Biochemist: The target is a putative gamma-glutamylcyclotransferase from a Gammaproteobacteria bacterium: MLKRPSGIPGGLFRSGVRALFVYGTLLDPRVQQRITGRDFWAVPARLPGFVRYRVVGAAYPGIRPGVGAVVEGALLLSVGEAAFRSLDVYEGPLYRRERHNVQLPSGRMCRAFVYVVRSSRRHRLSLRD

The starting design is a 63-residue minibinder: MDDEDYERELARAEEEEREALRRLERRRREDGLSDEEYRRRVRRENRHFKEVIRELARLFFGA

Modelled complex:
Amino acid sequence: MLKRPSGIPGGLFRSGVRALFVYGTLLDPRVQQRITGRDFWAVPARLPGFVRYRVVGAAYPGIRPGVGAVVEGALLLSVGEAAFRSLDVYEGPLYRRERHNVQLPSGRMCRAFVYVVRSSRRHRLSLRD
Amino acid sequence: MDDEDYERELARAEEEEREALRRLERRRREDGLSDEEYRRRVRRENRHFKEVIRELARLFFGA
């Protein structure tokens, strides 16, 4: 059989990833609305392999790779390209948007975008201010 | 029940919202729908879509 029943559909491939894992200010639907012009349905989710920490000089968190660690948060569904353009501006130069697998409560893995602190900004994250 | 079924239903719901929003934009442009009424109807469409996504997530993710 050439096809997988649960394979990657051509439409999804064309459209790219349409989910966003959030763990900070974007958990608030009011922030989502302000930034993108709408809010999104969210389900609880976990991001394995990352550590949550406070960004120096900011009131919001960041994440970076951390073996054996997990970040708790939520998965926003049906996030479109226009929303991602607005979110990229909102997150600014401190973060980059990466693709990662996130875990749903059922244990199911879902491909999602995540905003992580850029490696060029990690030098203040010697973390001991 | 599987990823392909979810993606198919999601794509259907997304297209339905896009069509509804295109109709509203045409009415705004051609029929003089006020900005306030336009925004109100857009919010209603977005809310409906969000409820559809909630139901899909419940059915396919158990959430």

Where do they meet?

Structural biologist: On target strands and loops around W41, L77 and S78. The binder's second helix lays I53 against all three, while its first helix pairs D3, E7, E14 and E17 with the target's R108, R18 and R38. Nothing is measured in a lab here: every structure and effect is a computer prediction.

Biochemist: Would changing R to Q at position 54, A to E at 57 and A to L at 63 make it bind better or worse?

Structural biologist: Far worse, by prediction, with no reliable placement. The binder's R54 originally rests on target W41, and its A57 grazes target W41, V43 and L77. Glutamate may suit that greasy patch poorly.

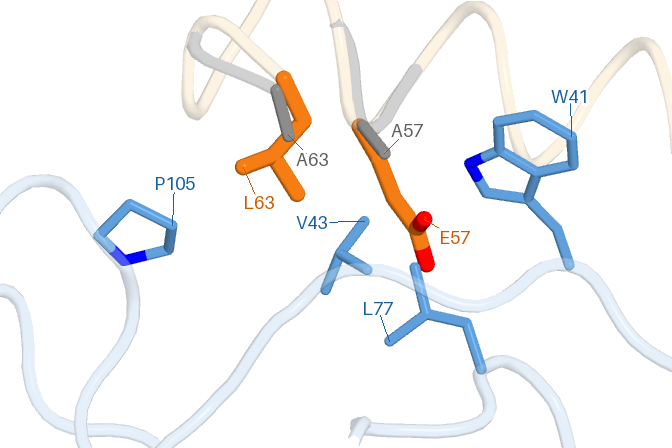
A to E at 57 and A to L at 63, overlaid on the earlier pose near target W41, V43, L77 and P105, with old side chains gray, new ones orange and target residues blue. Throughout, dashed lines are the polar contacts of just the one model drawn; a bond that most other predictions lack is treated as absent in the text.

Biochemist: How does the mutant with D to L at position 2, E to D at 7 and E to L at 17 compare?

Structural biologist: It is predicted to bind much more weakly. It docks differently, and the salt bridges from positions 7 and 17 to target R18 and R38 disappear. Leucine has no charge to offer an arginine.

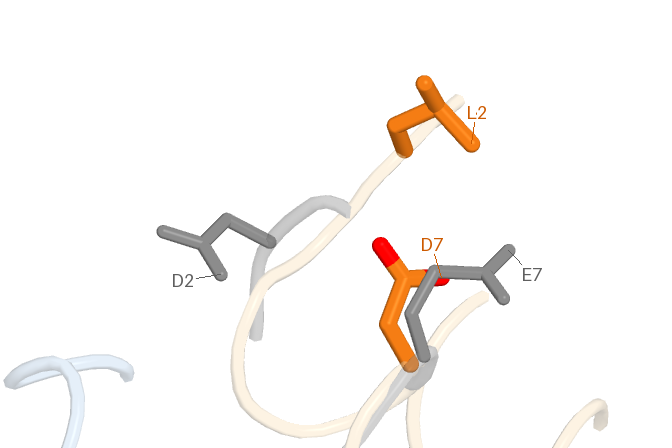
E to D at 7 and D to L at 2, with the old binder overlaid on the new pose.

Biochemist: How is affinity affected by E to L at position 7, E to K at 14, E to M at 17 and F to L at 49?

Structural biologist: It probably falls sharply, and no dependable pose emerges. Three acids that paired with target R18 and R38 are gone, and the new lysine may repel R18. The binder also gives up the ring that lay on target S78.

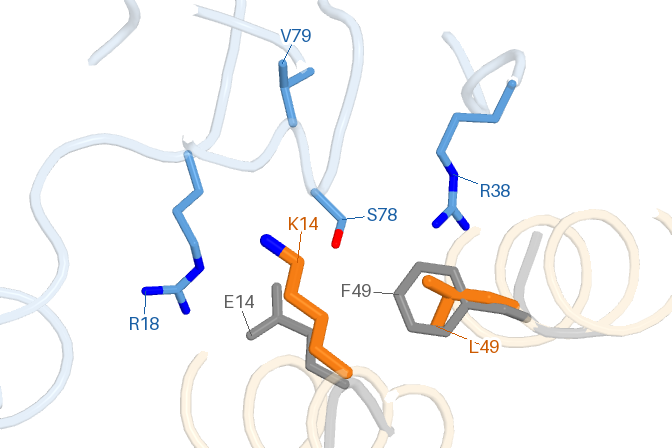
E to K at 14 and F to L at 49, overlaid on the earlier pose near target R18, R38 and S78.

Biochemist: Is the mutant with E to A at position 7 and R to Y at 54 a poorer binder?

Structural biologist: Yes, far poorer in the prediction, with its placement uncertain. Alanine cannot form the salt bridge to target R18, and tyrosine may not fit where arginine lay on target W41. Either could be responsible.

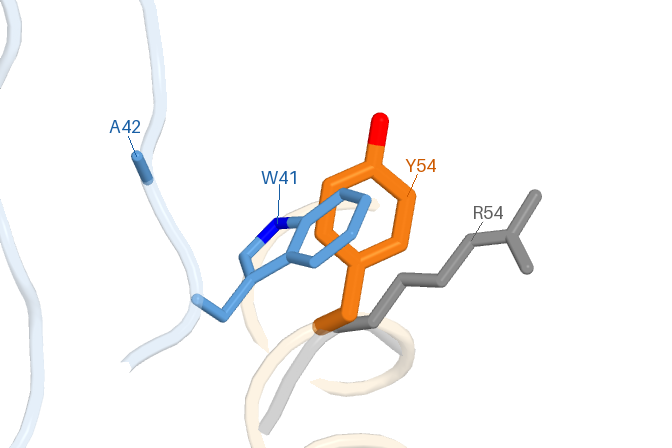
R to Y at 54, overlaid on the earlier pose beside target W41 and A42.

Biochemist: Better or worse with N to Q at position 46 and I to A at 53?

Structural biologist: Much worse, as modelled. Glutamine still lies against target R38, but where isoleucine covered target W41, L77 and S78, alanine only brushes L77. That lost packing is the likelier cause. The binder shifts, and its E7 lets go of target R18.

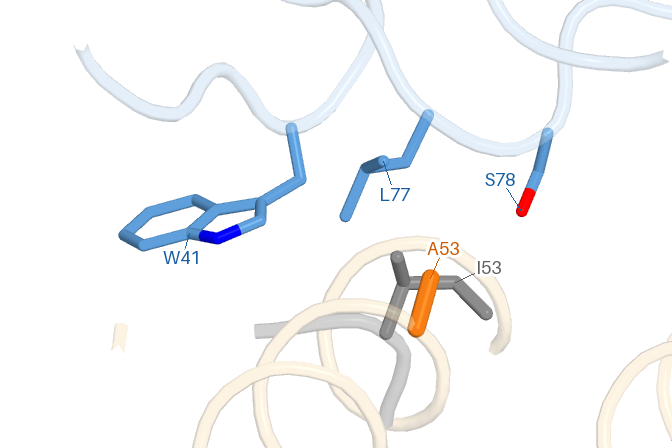
I to A at 53, with target W41, L77 and S78.

Biochemist: What about E to D at position 7, I to V at 53, A to S at 57 and A to V at 63?

Structural biologist: Binding is predicted to be tighter, so all four carry forward in the running best. The binder's V53 keeps isoleucine's partners, S57 adds a hydrogen bond to target W41, and V63 reaches target P105 as well as V43. Those additions may outweigh two losses as the pose adjusts: position 7 trades its salt bridge for contact with target R14, and binder E14 loses its hydrogen bond to target S78.

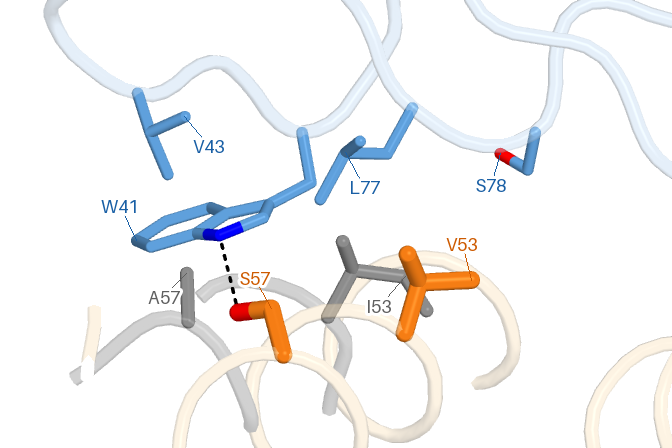
I to V at 53 and A to S at 57, with target W41, V43, L77 and S78.

Biochemist: What do D to Y at position 2 and D to N at 3 do to affinity?

Structural biologist: They probably lower it greatly. Both new residues merely skim target R108, where binder D3 had a salt bridge. Asparagine keeps the shape without the charge, which may matter. The binder moves, and its F60 loses a backbone hydrogen bond to that same arginine.

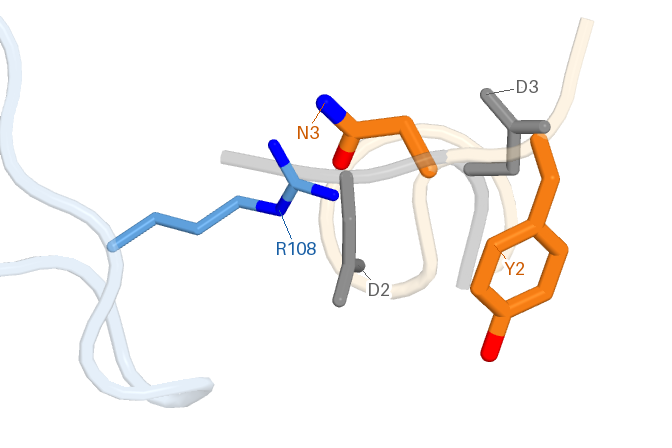
D to N at 3 and D to Y at 2 near target R108, with the old binder overlaid on the new pose.

Biochemist: Do D to V at position 3 and K to Y at 50 give a poorer binder?

Structural biologist: Yes, a far poorer one is predicted. Tyrosine still covers target D39, F40 and W41, but the salt bridges to target D39 and R108 both vanish. Binder V53 also slips off target W41.

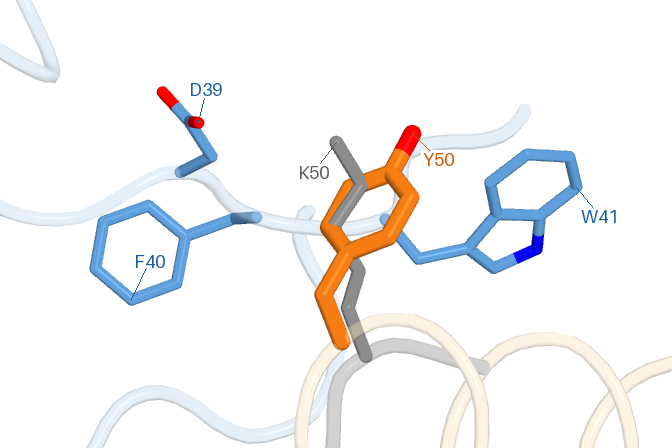
K to Y at 50, with target D39, F40 and W41.

Biochemist: Would K to R at position 50 with S to A at 57 bind better or worse?

Structural biologist: Far worse, by prediction. Arginine keeps lysine's contacts, including the salt bridge to target D39, whereas alanine cannot hydrogen-bond to target W41. That points toward the serine hydroxyl, although neither change appears alone.

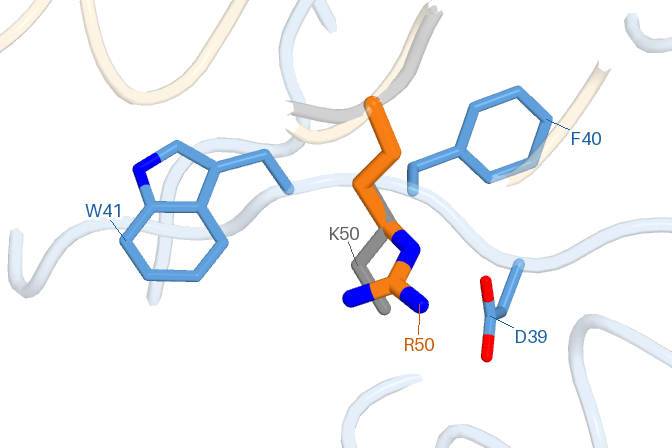
K to R at 50, with target D39, F40 and W41.

Biochemist: How does it bind with E to S at position 4, F to Y at 49, V to L at 53 and S to N at 57?

Structural biologist: Much more weakly, as modelled. Position 4 stays clear of the target, and the tyrosine turns from target S78 to R38. Leucine retains only target S78, while asparagine hydrogen-bonds to S78 instead of W41. Both thus leave the tryptophan, perhaps because larger side chains fit badly there.

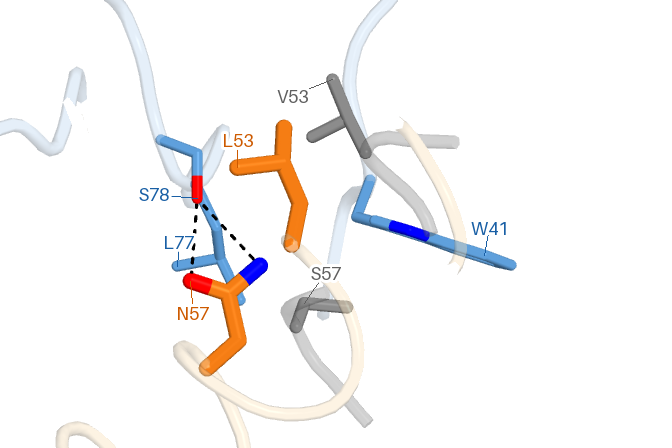
S to N at 57 and V to L at 53, with target W41, L77 and S78.

Biochemist: How is affinity affected by E to Y at position 14 and V to Y at 53?

Structural biologist: It probably drops, though less drastically. The binder's Y14 finds target V17 and G80, but its Y53 touches only target S78, giving up W41 and L77. The ring may be too bulky for valine's place.

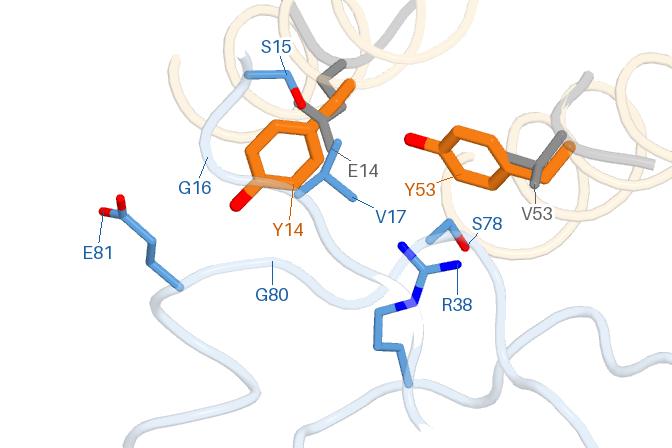
E to Y at 14 and V to Y at 53, with target V17, R38, S78 and G80.

Biochemist: Is it a poorer binder with M to V at position 1, D to V at 3 and R to I at 54?

Structural biologist: Yes, far poorer by prediction, and it has no convincing pose. The methionine hardly met the target, so I suspect the removal of the acid facing target R108 or the arginine lying on target W41.

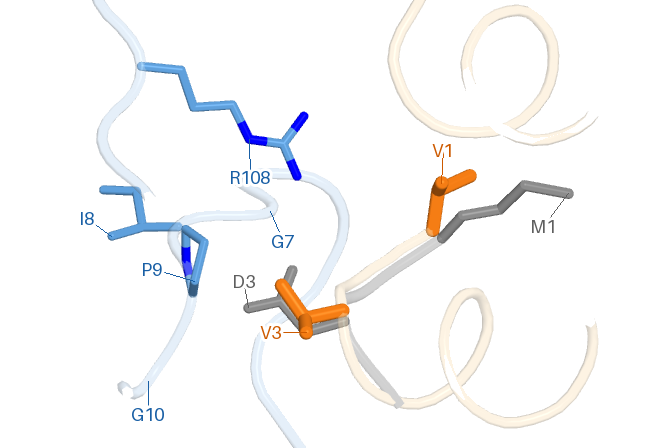
D to V at 3 and M to V at 1, overlaid on the earlier pose near target I8, P9 and R108.

Biochemist: Better or worse with V to G at position 53 and F to Q at 60?

Structural biologist: The prediction is much worse. Glutamine preserves the backbone hydrogen bond to target R108, but glycine leaves only a glancing touch on target W41. It has no side chain to pack and tends to destabilize helices.

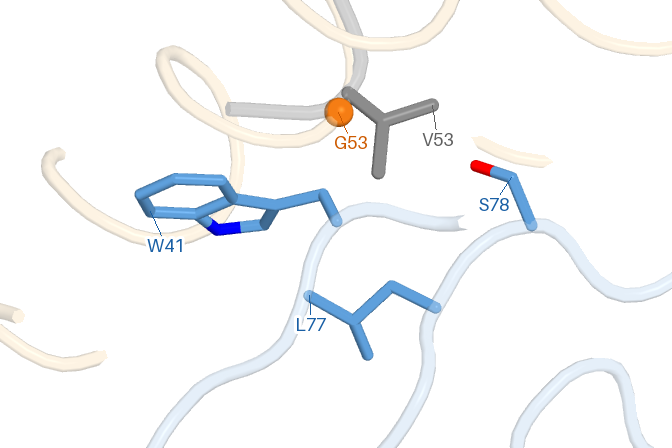
V to G at 53, with target W41, L77 and S78.

Biochemist: How do Y to N at position 6, D to N at 7 and F to Y at 49 compare with the running best?

Structural biologist: Predicted binding is far weaker. Binder N6 loses a light touch on target L77, and N7 drifts from target R14 toward G10 through F13. The new tyrosine hydrogen-bonds to target S78, which apparently cannot compensate as binder V53 leaves target W41.

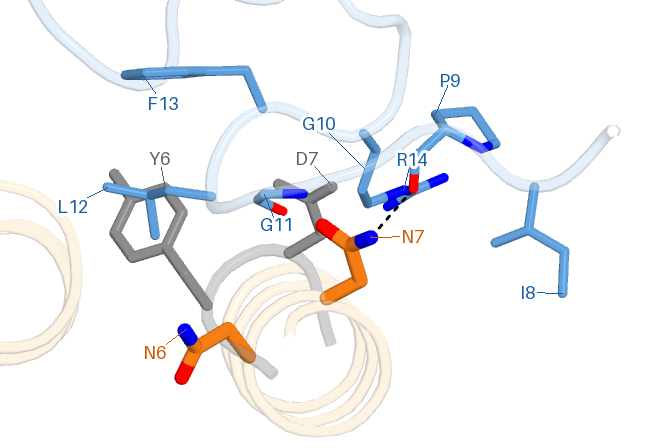
D to N at 7 and Y to N at 6, with target I8 through R14.

Biochemist: What happens to affinity with D to T at position 2, E to D at 17, N to I at 46 and K to N at 50?

Structural biologist: It probably stays about the same, so the running best stands. Position 2 remains out of contact, binder D17 keeps the salt bridge to target R38, and I46 still leans on that arginine. Binder N50 replaces the salt bridge to target D39 with hydrogen bonds, suggesting the charge is dispensable.

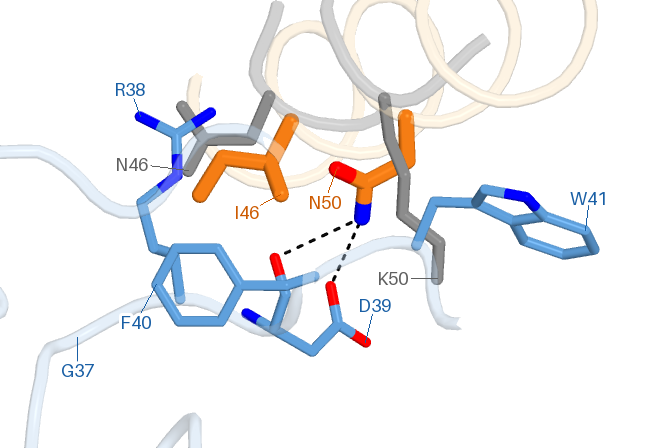
K to N at 50 and N to I at 46, with target G37 through W41.

Biochemist: Do D to W at position 3, N to E at 46 and V to M at 63 make a poorer binder?

Structural biologist: Yes, much poorer as computed, with no trustworthy pose. The salt bridge to target R108 becomes impossible, and the residues resting on target R38, V43 and P105 are replaced too, so the cause stays open.

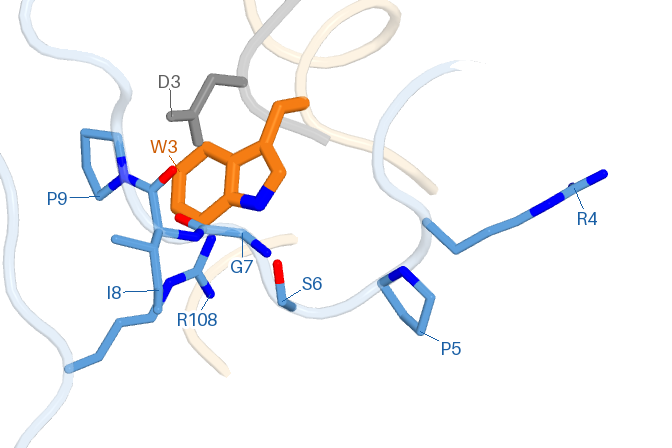
D to W at 3, overlaid on the earlier pose near target R4 through P9 and R108.

Biochemist: Better or worse with A to T at position 11, F to H at 49 and F to Y at 61?

Structural biologist: Better, by prediction, and all three join the running best. Threonine hydrogen-bonds to target R18, which alanine never reached, and histidine turns packing on target S78 into a hydrogen bond. Tyrosine keeps phenylalanine's place on target L104 and R108. As the binder settles, its D7 moves from target R14 to a salt bridge with R18, and its E14 regains the hydrogen bond to target S78. That richer polar network may explain the gain.

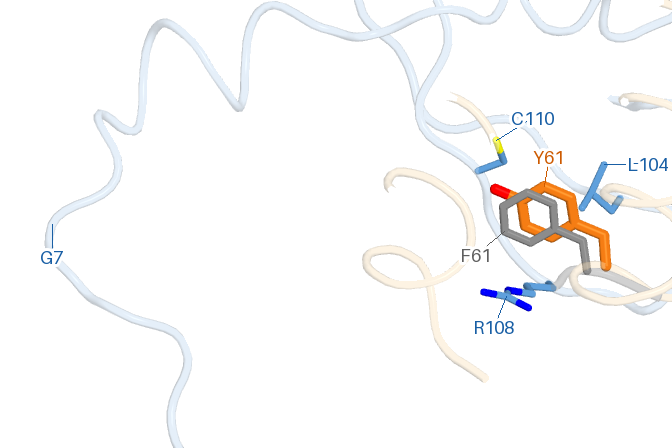
F to Y at 61, with target L104, R108 and C110.

Biochemist: How does it bind with K to N at position 50 and F to Y at 60?

Structural biologist: More tightly, as predicted, and both changes stay. Asparagine gives up the salt bridge but hydrogen-bonds to the backbone of target D39 and still touches F40. Tyrosine keeps the backbone bond to target R108 and adds packing and another hydrogen bond there, while binder Y61 reaches target C110. Since the asparagine also appeared in a neutral mutant, the tyrosine may contribute more, though that is unproven.

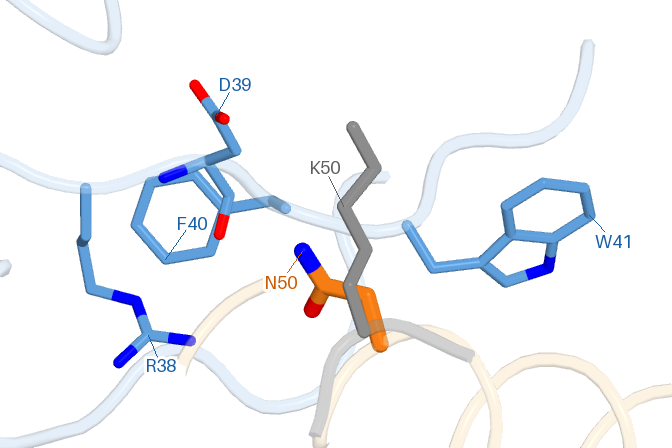
K to N at 50, with target R38, D39, F40 and W41.

Biochemist: Which design is best overall?

Structural biologist: That last mutant, predicted to bind far better than the start, with a confidently modelled interface: MDDEDYDRELTRAEEEEREALRRLERRRREDGLSDEEYRRRVRRENRHHNEVVRELSRLYYGV

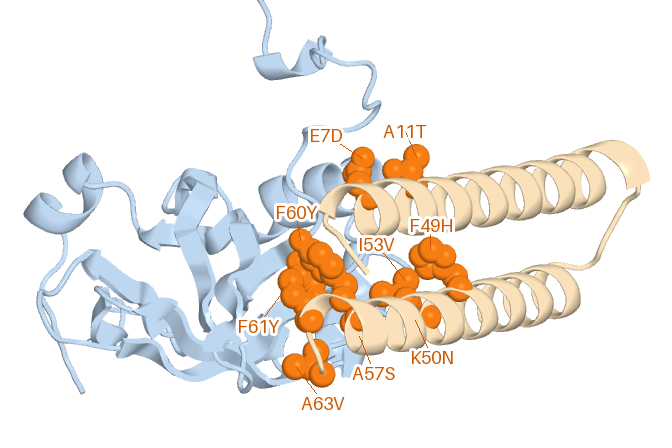
The final complex, with the target pale blue, the binder pale orange and side chains that differ from the start as orange spheres.

Biochemist: So what does this target want from a binder?

Structural biologist: The predictions favor a compact center on target W41: valine or isoleucine at binder position 53, serine at 57 and arginine at 54. Around it, they favor acids at 7, 14 and 17 and threonine at 11, facing target R18 and R38. Histidine at 49 and asparagine at 50 supply hydrogen bonds to target S78 and D39. Tyrosines at 60 and 61 cover target R108, L104 and C110, and valine at 63 meets target V43.

They disfavor glycine, alanine, leucine or tyrosine at 53, replacing the residues at 54 and 57, and stripping acids from the first helix. That includes binder D3, although its salt bridge is absent from the final interface. Every mutant combines changes, so each single-position preference remains an inference.